# Side chains at the interface of a minibinder and the PhiH1 repressor

Our target is the phage PhiH1 repressor protein, from Halobacteria.

Target sequence: MRRHAEWMAHADERIVEFLADYGNHQPSQITDGLAELGPEMDYHPKYVGRRCRTLAAYGLLRNLGNGLYQVTDEGRAYLAGELDASELTRNDE

Starting minibinder: NNNVAGMNEDEKDAYLELLWSRLDKFLRSIPASAVTEAQEGAFVKLLYRRVVGEISQEELARQMTAVSGDPDLVERMLRAVFDQ

Computed backbone of the complex, before any changes:
Amino acid sequence: MRRHAEWMAHADERIVEFLADYGNHQPSQITDGLAELGPEMDYHPKYVGRRCRTLAAYGLLRNLGNGLYQVTDEGRAYLAGELDASELTRNDE
Amino acid sequence: NNNVAGMNEDEKDAYLELLWSRLDKFLRSIPASAVTEAQEGAFVKLLYRRVVGEISQEELARQMTAVSGDPDLVERMLRAVFDQ
């Protein structure tokens, strides 16, 4: 079972999961992909972008330098229930 | 106009981040079953529309209530998001 942290939003789990399942994407592509997978995952693209920056700051994603995001080993461990996201600290790159 | 008139894009972005942060915190303080993921996404979009001036505060409350079906929850949510 995945361990949410107080700093996380519900969208964060979906974003990390999407990138793990479908590869590296930009926030607008993530937004469109989530909405296509289900109407319950229909978020504003600006919100998704902010969540991606936060997820990268906490180490669950990595910004590849052009707004393209990649899931990290920590992000995969979070999805597997092997990482407690509440123990992560913010590191703004 | 209330809290968004006269804001530039950077001020709106900062205000959105604050309001979205408060929404996220509120949603984590209630039972996970109280709000669906679809409702969360709708609340996120409605807050955006409020900040950019597309809807009034009164219209925000009406549309959030239409989304959730729970006016008491929406009142608590709006207080958590907009009040100190």
């Amino acid at each position: 079972m995945r361990r949410h942290a107080e700093w996380m939003a519900h969208a964060d789990e979906r974003i990390v999961e999407f990138l793990a399942d479908y590869g590296n994407h930009q926030p607008s592509q993530i937004t469109d992909g989530l909405a296509e997978l289900g109407p319950e995952m229909d978020y504003h693209p600006k919100y998704v972008g902010r969540r991606c920056r936060t997820l990268a700051a906490y180490g669950l994603l990595r910004n590849l330098g052009n707004g393209l995001y990649q899931v990290t080993d920590e992000g995969r461990a979070y999805l597997a229930g092997e990482l407690d996201a509440s123990e992560l600290t913010r590191n703004d790159e | 106009n209330n809290n968004v008139a006269g804001m530039n894009e950077d001020e709106k972005d900062a205000y959105l981040e604050l309001l979205w942060s408060r929404l996220d915190k509120f949603l984590r303080s209630i039972p996970a079953s109280a709000v669906t993921e679809a409702q969360e996404g709708a609340f996120v979009k409605l807050l955006y529309r409020r900040v950019v001036g597309e809807i009034s505060q009164e219209e925000l409350a009406r549309q959030m209530t239409a989304v959730s079906g729970d006016p008491d929850l929406v009142e608590r949510m709006l207080r958590a998001v907009f009040d100190q």

Every structure and every change in binding we discuss is a prediction, not a measurement.

## Along the binder's first two helices

We begin in the binder's second helix with Glu40→Gln, which is predicted to be neutral. The glutamate lies against the target's His10 and Tyr43 and hydrogen bonds to both, whereas glutamine simply rests on His10. Those hydrogen bonds apparently add little in this setting. The starting design remains the parent sequence, the best so far and the one we mutate next.

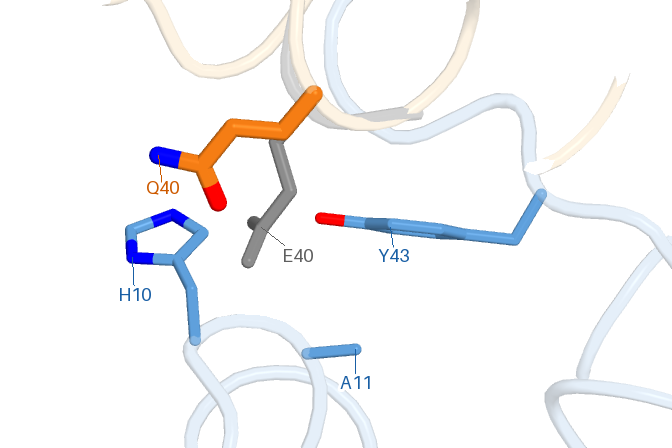
Binder Glu40→Gln, with the old side chain in gray, the new one in orange, and the target's His10, Ala11 and Tyr43 in blue. Throughout, dashed lines are the polar contacts of just the one model drawn; the text follows the consensus of the predictions, so the two can differ.

Leu16→Tyr, in the first helix, is predicted to bind far more weakly. The leucine has no stable contact with the target, and the tyrosine design cannot be placed reliably. A larger ring might disturb the binder's own packing, but the contacts offer no explanation.

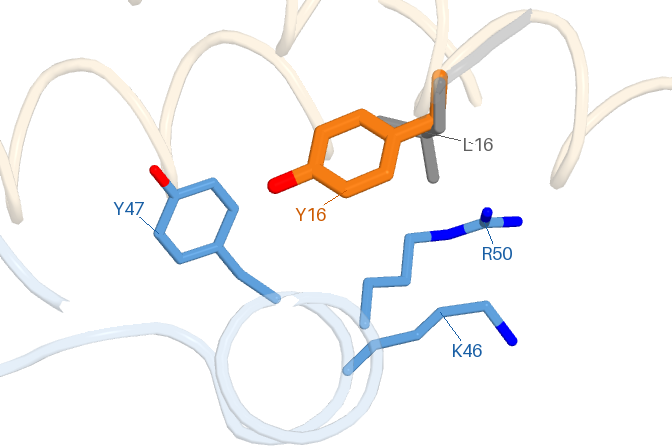
Leu16→Tyr, overlaid on the parent's pose, near the target's Lys46, Tyr47 and Arg50.

Back in the second helix, Val44→Phe is predicted to impair binding severely. Valine sits against the target's Tyr47; with phenylalanine, the arrangement of the complex becomes uncertain. Perhaps there is room here for only a compact hydrophobic group.

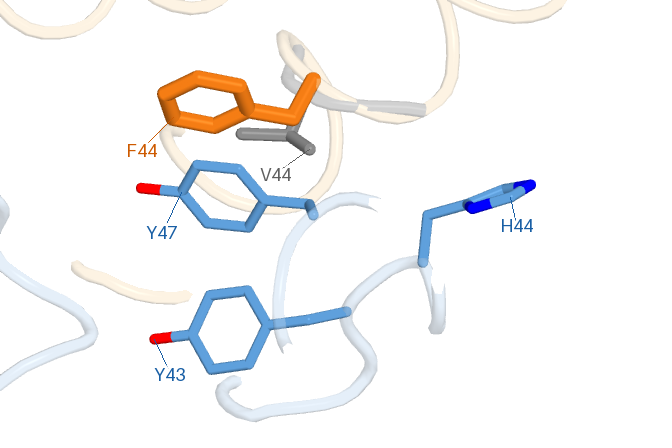
Val44→Phe beside the target's Tyr43, His44 and Tyr47.

With Asp13→Phe, the design is predicted to bind worse. This first-helix aspartate forms a salt bridge with the target's Lys46, which an uncharged ring cannot do. That loss is a plausible cause, although we have no dependable model of the new complex.

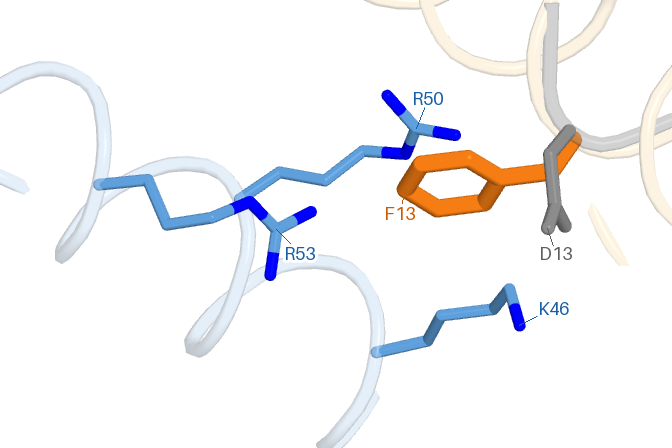
Asp13→Phe, overlaid on the parent's pose, with the target's Lys46, Arg50 and Arg53.

One residue along, Ala14→Met leaves predicted binding about the same. Neither side chain makes a lasting contact with the target, which probably explains the indifference. We keep alanine.

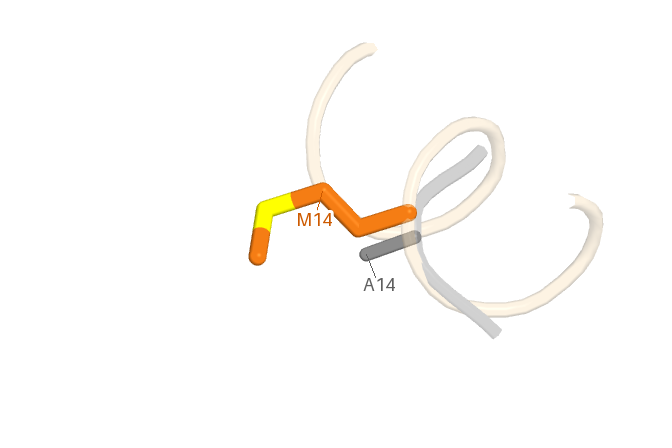
Ala14→Met, with no target residue close enough to be drawn.

Now take Glu40→Ser in the binder, a mutation predicted to be neutral. The short serine only grazes the target's His10 and Tyr43, giving up the glutamate's hydrogen bonds. As with glutamine, we infer that this parent sequence depends little on them, and it stays as it is.

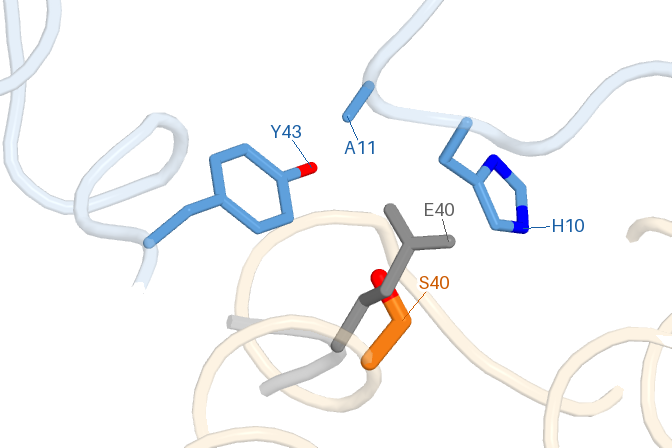
Binder Glu40→Ser with the target's His10, Ala11 and Tyr43.

## Around the target's loop from Glu40 to His44

The binder mutation Lys45→Leu, in the second helix, is predicted to be strongly deleterious. Lysine lies along the target's Asp42 and forms a salt bridge with it, while the leucine design has no well-defined placement. A likely reason is that leucine offers this acidic residue neither a charge nor a hydrogen bond.

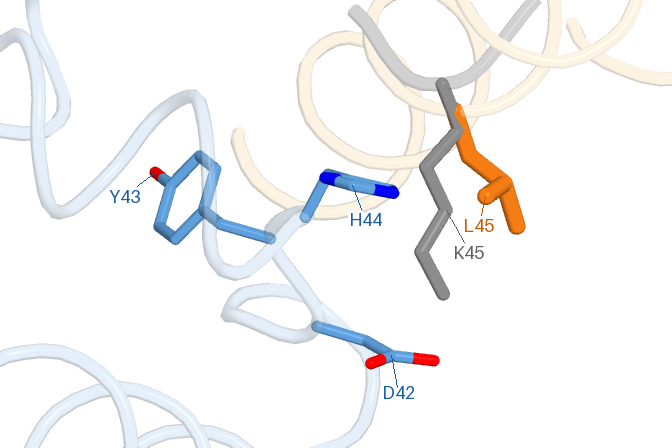
Lys45→Leu near the target's Asp42, Tyr43 and His44.

Next comes Asp13→His + Val44→Leu + Tyr48→Leu, predicted to bind much worse. In the parent sequence, these positions meet the target's Lys46, Tyr47 and His44, respectively. The new design removes a negative charge, enlarges a small side chain and drops an aromatic ring. Its complex is too uncertain to read, and we cannot single out a culprit.

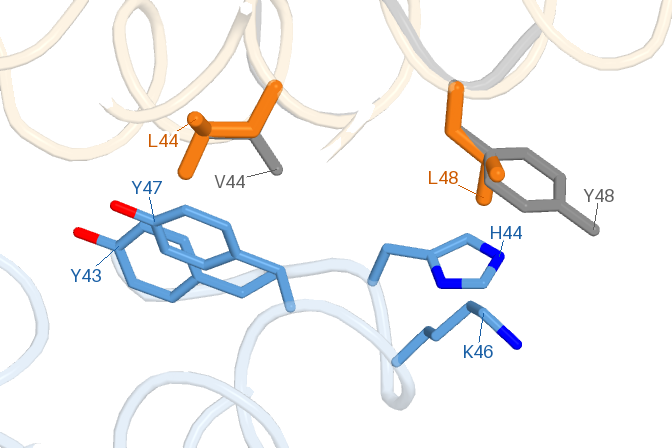
Val44→Leu + Tyr48→Leu, overlaid on the parent's pose, with the target's Tyr43, His44, Lys46 and Tyr47.

Glu37→Ser, at the start of the second helix, is predicted to bind more tightly. The glutamate makes a salt bridge with the target's Arg14, but also presses against the target's Glu40, a like charge. Serine instead hydrogen bonds to the backbone of that Glu40, and uses both its side chain and its backbone to bond with the target's Tyr43. A small, neutral hydroxyl seems to suit this acidic loop.

Nearby, the binder's own Glu40 gains a hydrogen bond to the backbone of target Ala11, and its Lys45 comes against target Tyr43. This design becomes the parent sequence.

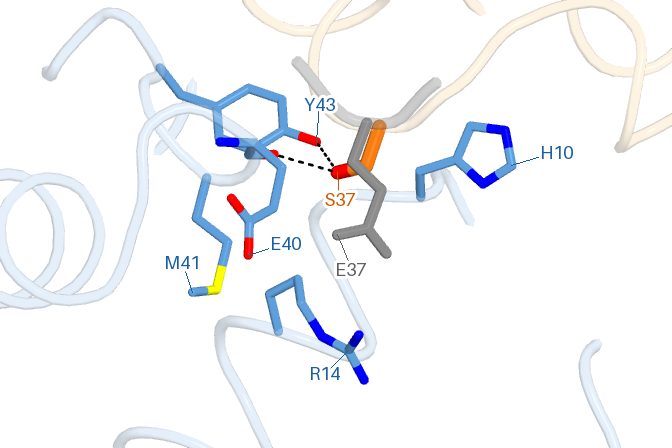
Glu37→Ser among the target's His10, Arg14, Glu40, Met41 and Tyr43.

## The target's basic helix and N-terminal segment

Returning to the binder's first helix, we find that Asp24→Tyr is predicted to impair binding greatly. Aspartate hydrogen bonds to the target's Tyr47 and forms salt bridges with its Arg50 and Arg51. The tyrosine design yields no trustworthy complex, presumably because a bulky, neutral ring is a poor substitute for a carboxylate beside arginines. We keep aspartate.

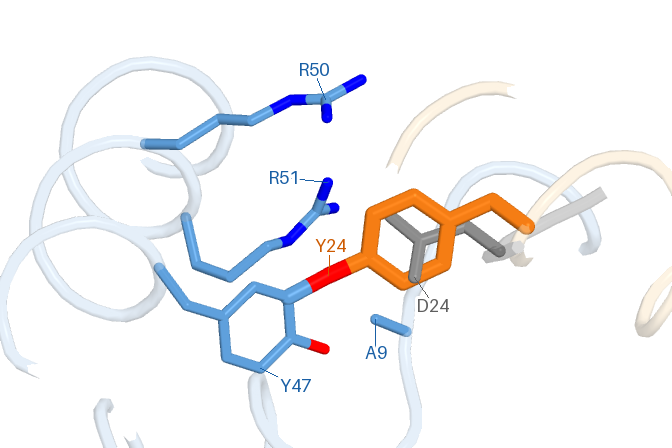
Asp24→Tyr with the target's Ala9, Tyr47, Arg50 and Arg51.

In the loop between the binder's first two helices, Ala32→Arg is predicted to improve binding by a large margin. Alanine only brushes the target's His10. Arginine stretches along the target's His4 and His10 and hydrogen bonds to the backbone of its Met8, while the arginine's own backbone bonds to His10. Its length and hydrogen bond donors appear to engage a surface that alanine cannot reach. Arg32 joins Ser37 in the parent sequence.

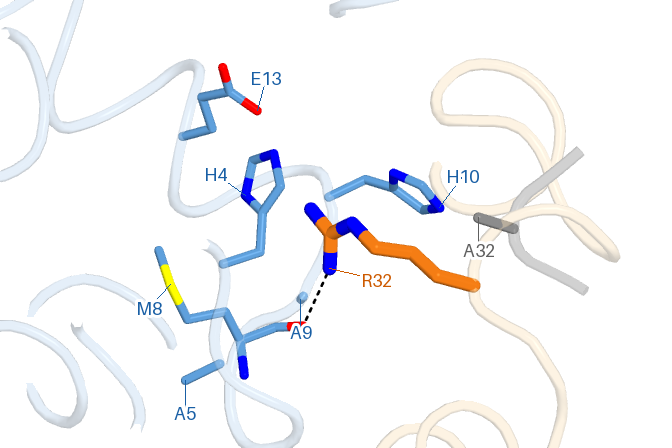
Ala32→Arg beside the target's His4, Met8, His10 and Glu13.

## The patch around target His10 and the interface edges

Consider Ser21→Glu + Glu40→Ser + Val44→Met, which is predicted to bind far more weakly. The binder's Glu21 makes a salt bridge with target Arg50, which serine hardly reached, and its Met44 maintains the contact with target Tyr47. But the parent's Glu40 now hydrogen bonds to the target's Tyr43 and to the backbone of its His10 and Ala11, and serine retains only a contact with His10. The binder's Arg32 also loses its backbone bond to that histidine.

Serine at position 40 was tolerated earlier, so either the setting has changed its effect or the other mutations contribute. Notice that adding a salt bridge does not guarantee a better design.

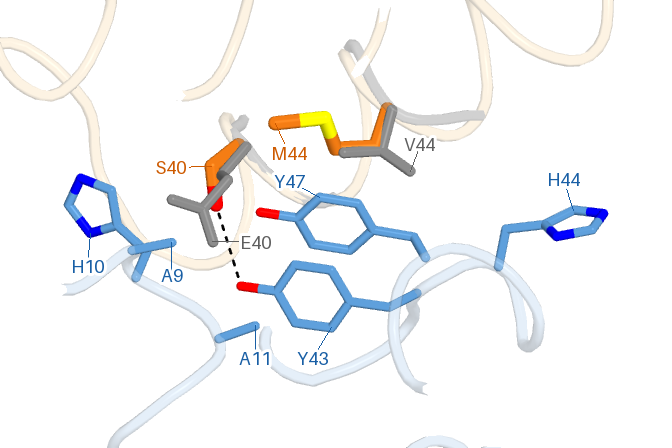
Binder Glu40→Ser + Val44→Met with the target's His10, Ala11, Tyr43 and Tyr47.

Thr36→Leu + Ala38→Arg + Glu40→Asn is also predicted to be strongly deleterious. In the binder's loop, Leu36 loses threonine's faint contact with target His10. Arg38 scarcely meets the target's Glu40, against which alanine sat snugly. Asn40 keeps a hydrogen bond to target Tyr43 but none to the target's backbone. Other contacts shift in both directions: the binder's Arg28, for instance, gains a bond to the backbone of target Met8 as its Arg32 loses one. We cannot divide the blame, and the parent sequence stands.

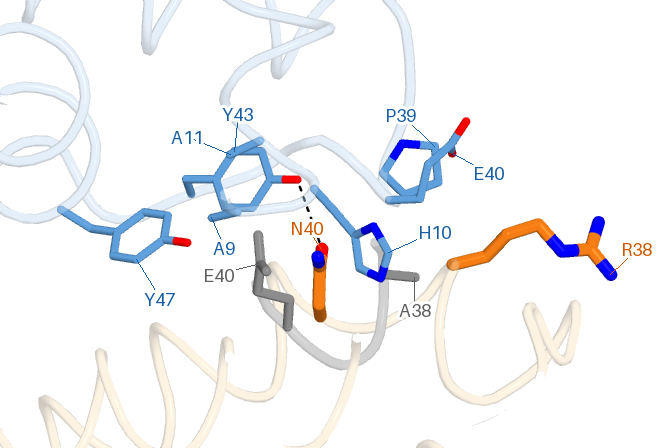
Binder Ala38→Arg + Glu40→Asn near the target's His10, Ala11, Glu40 and Tyr43.

With Ser21→Ala + Arg28→Gly + Tyr48→Ala, the design is predicted to bind better. Position 21 stays at the fringe of target Arg50. Arg28 lay against the target's Glu6 and Trp7, and Tyr48 against its His44; their small replacements give up most of that contact. Meanwhile, the binder's Arg32 gains a salt bridge with target Glu13, and its Lys45 gains a hydrogen bond to the backbone of target Asp42.

Trimming the edges may let these other residues settle in, though no individual mutation can take the credit. All three pass into the parent sequence.

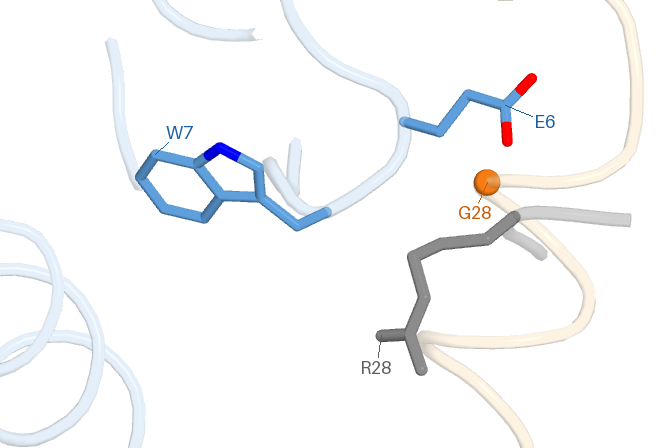
Arg28→Gly beside the target's Glu6 and Trp7.

On this background, binder Glu40→Trp is predicted to bind worse. Tryptophan still lies against the target's Ala9 and His10 and finds a hydrogen bond to its Tyr47, but it forfeits the bonds to Tyr43 and to the backbone of His10 and Ala11. The salt bridge from binder Arg32 to target Glu13 goes too. A carboxylate is well suited to backbone amides at the start of a helix, which may be why glutamate matters now that it reaches them.

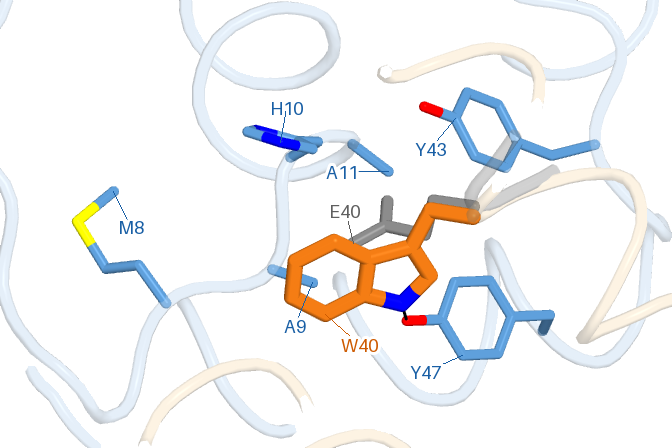
Binder Glu40→Trp with the target's Ala9, His10, Ala11, Tyr43 and Tyr47.

At the same position, Glu40→Pro is predicted to impair binding severely. Proline makes only glancing contact with the target's His10 and Tyr43. The binder's Arg32 loses its bonds to target His10 and Glu13, and its Trp20 leaves target Arg50, although some new packing appears elsewhere. Beyond removing the carboxylate, proline may distort the second helix. We keep glutamate.

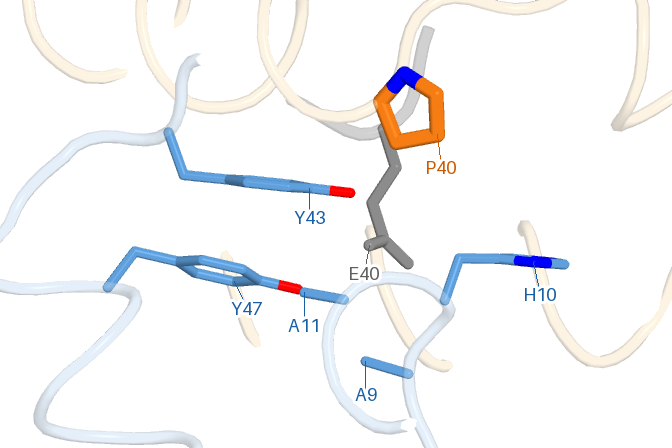
Binder Glu40→Pro with the target's Ala9, His10, Ala11, Tyr43 and Tyr47.

## What this target wants from a binder

The best design overall carries Ser21→Ala + Arg28→Gly + Ala32→Arg + Glu37→Ser + Tyr48→Ala, and is predicted to bind far more tightly than the start, with a confidently modelled interface.

Its sequence: NNNVAGMNEDEKDAYLELLWARLDKFLGSIPRSAVTSAQEGAFVKLLARRVVGEISQEELARQMTAVSGDPDLVERMLRAVFDQ

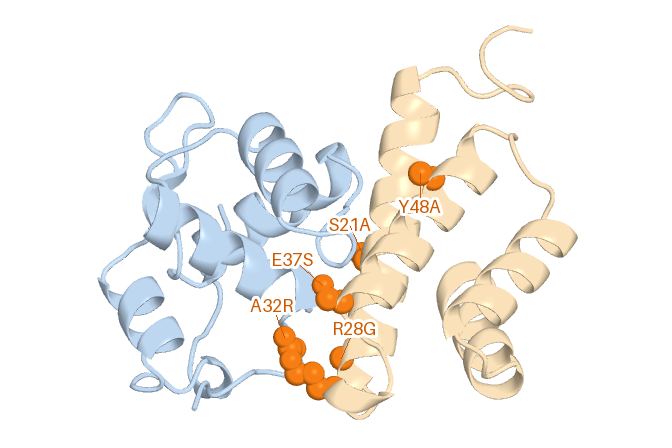
The whole final complex, with the target in pale blue, the binder in pale orange, and side chains that differ from the start as orange spheres.

The predictions favor acidic side chains on the binder's first helix, facing the target's basic helix: Asp13 for Lys46, Glu17 for Arg50 and Arg53, and Asp24 for Arg50 and Arg51. Beside them, the binder's broad Trp20 and compact Val44 cover target Tyr47. Glu17 and Trp20 are never varied, so their roles rest on modelled contacts alone.

In the binder's loop, they favor a long, positive Arg32 that reaches the target's Met8, His10 and Glu13. On the second helix, they favor a small, polar Ser37 against the target's acidic loop, a positive Lys45 for target Asp42, and Glu40 once it can bond to the target's backbone at His10 and Ala11. Small residues at binder positions 21, 28 and 48 are favored as a group.

They disfavor aromatic replacements at binder positions 13, 16, 24 and 44, leucine in place of Lys45, and tryptophan or proline at position 40.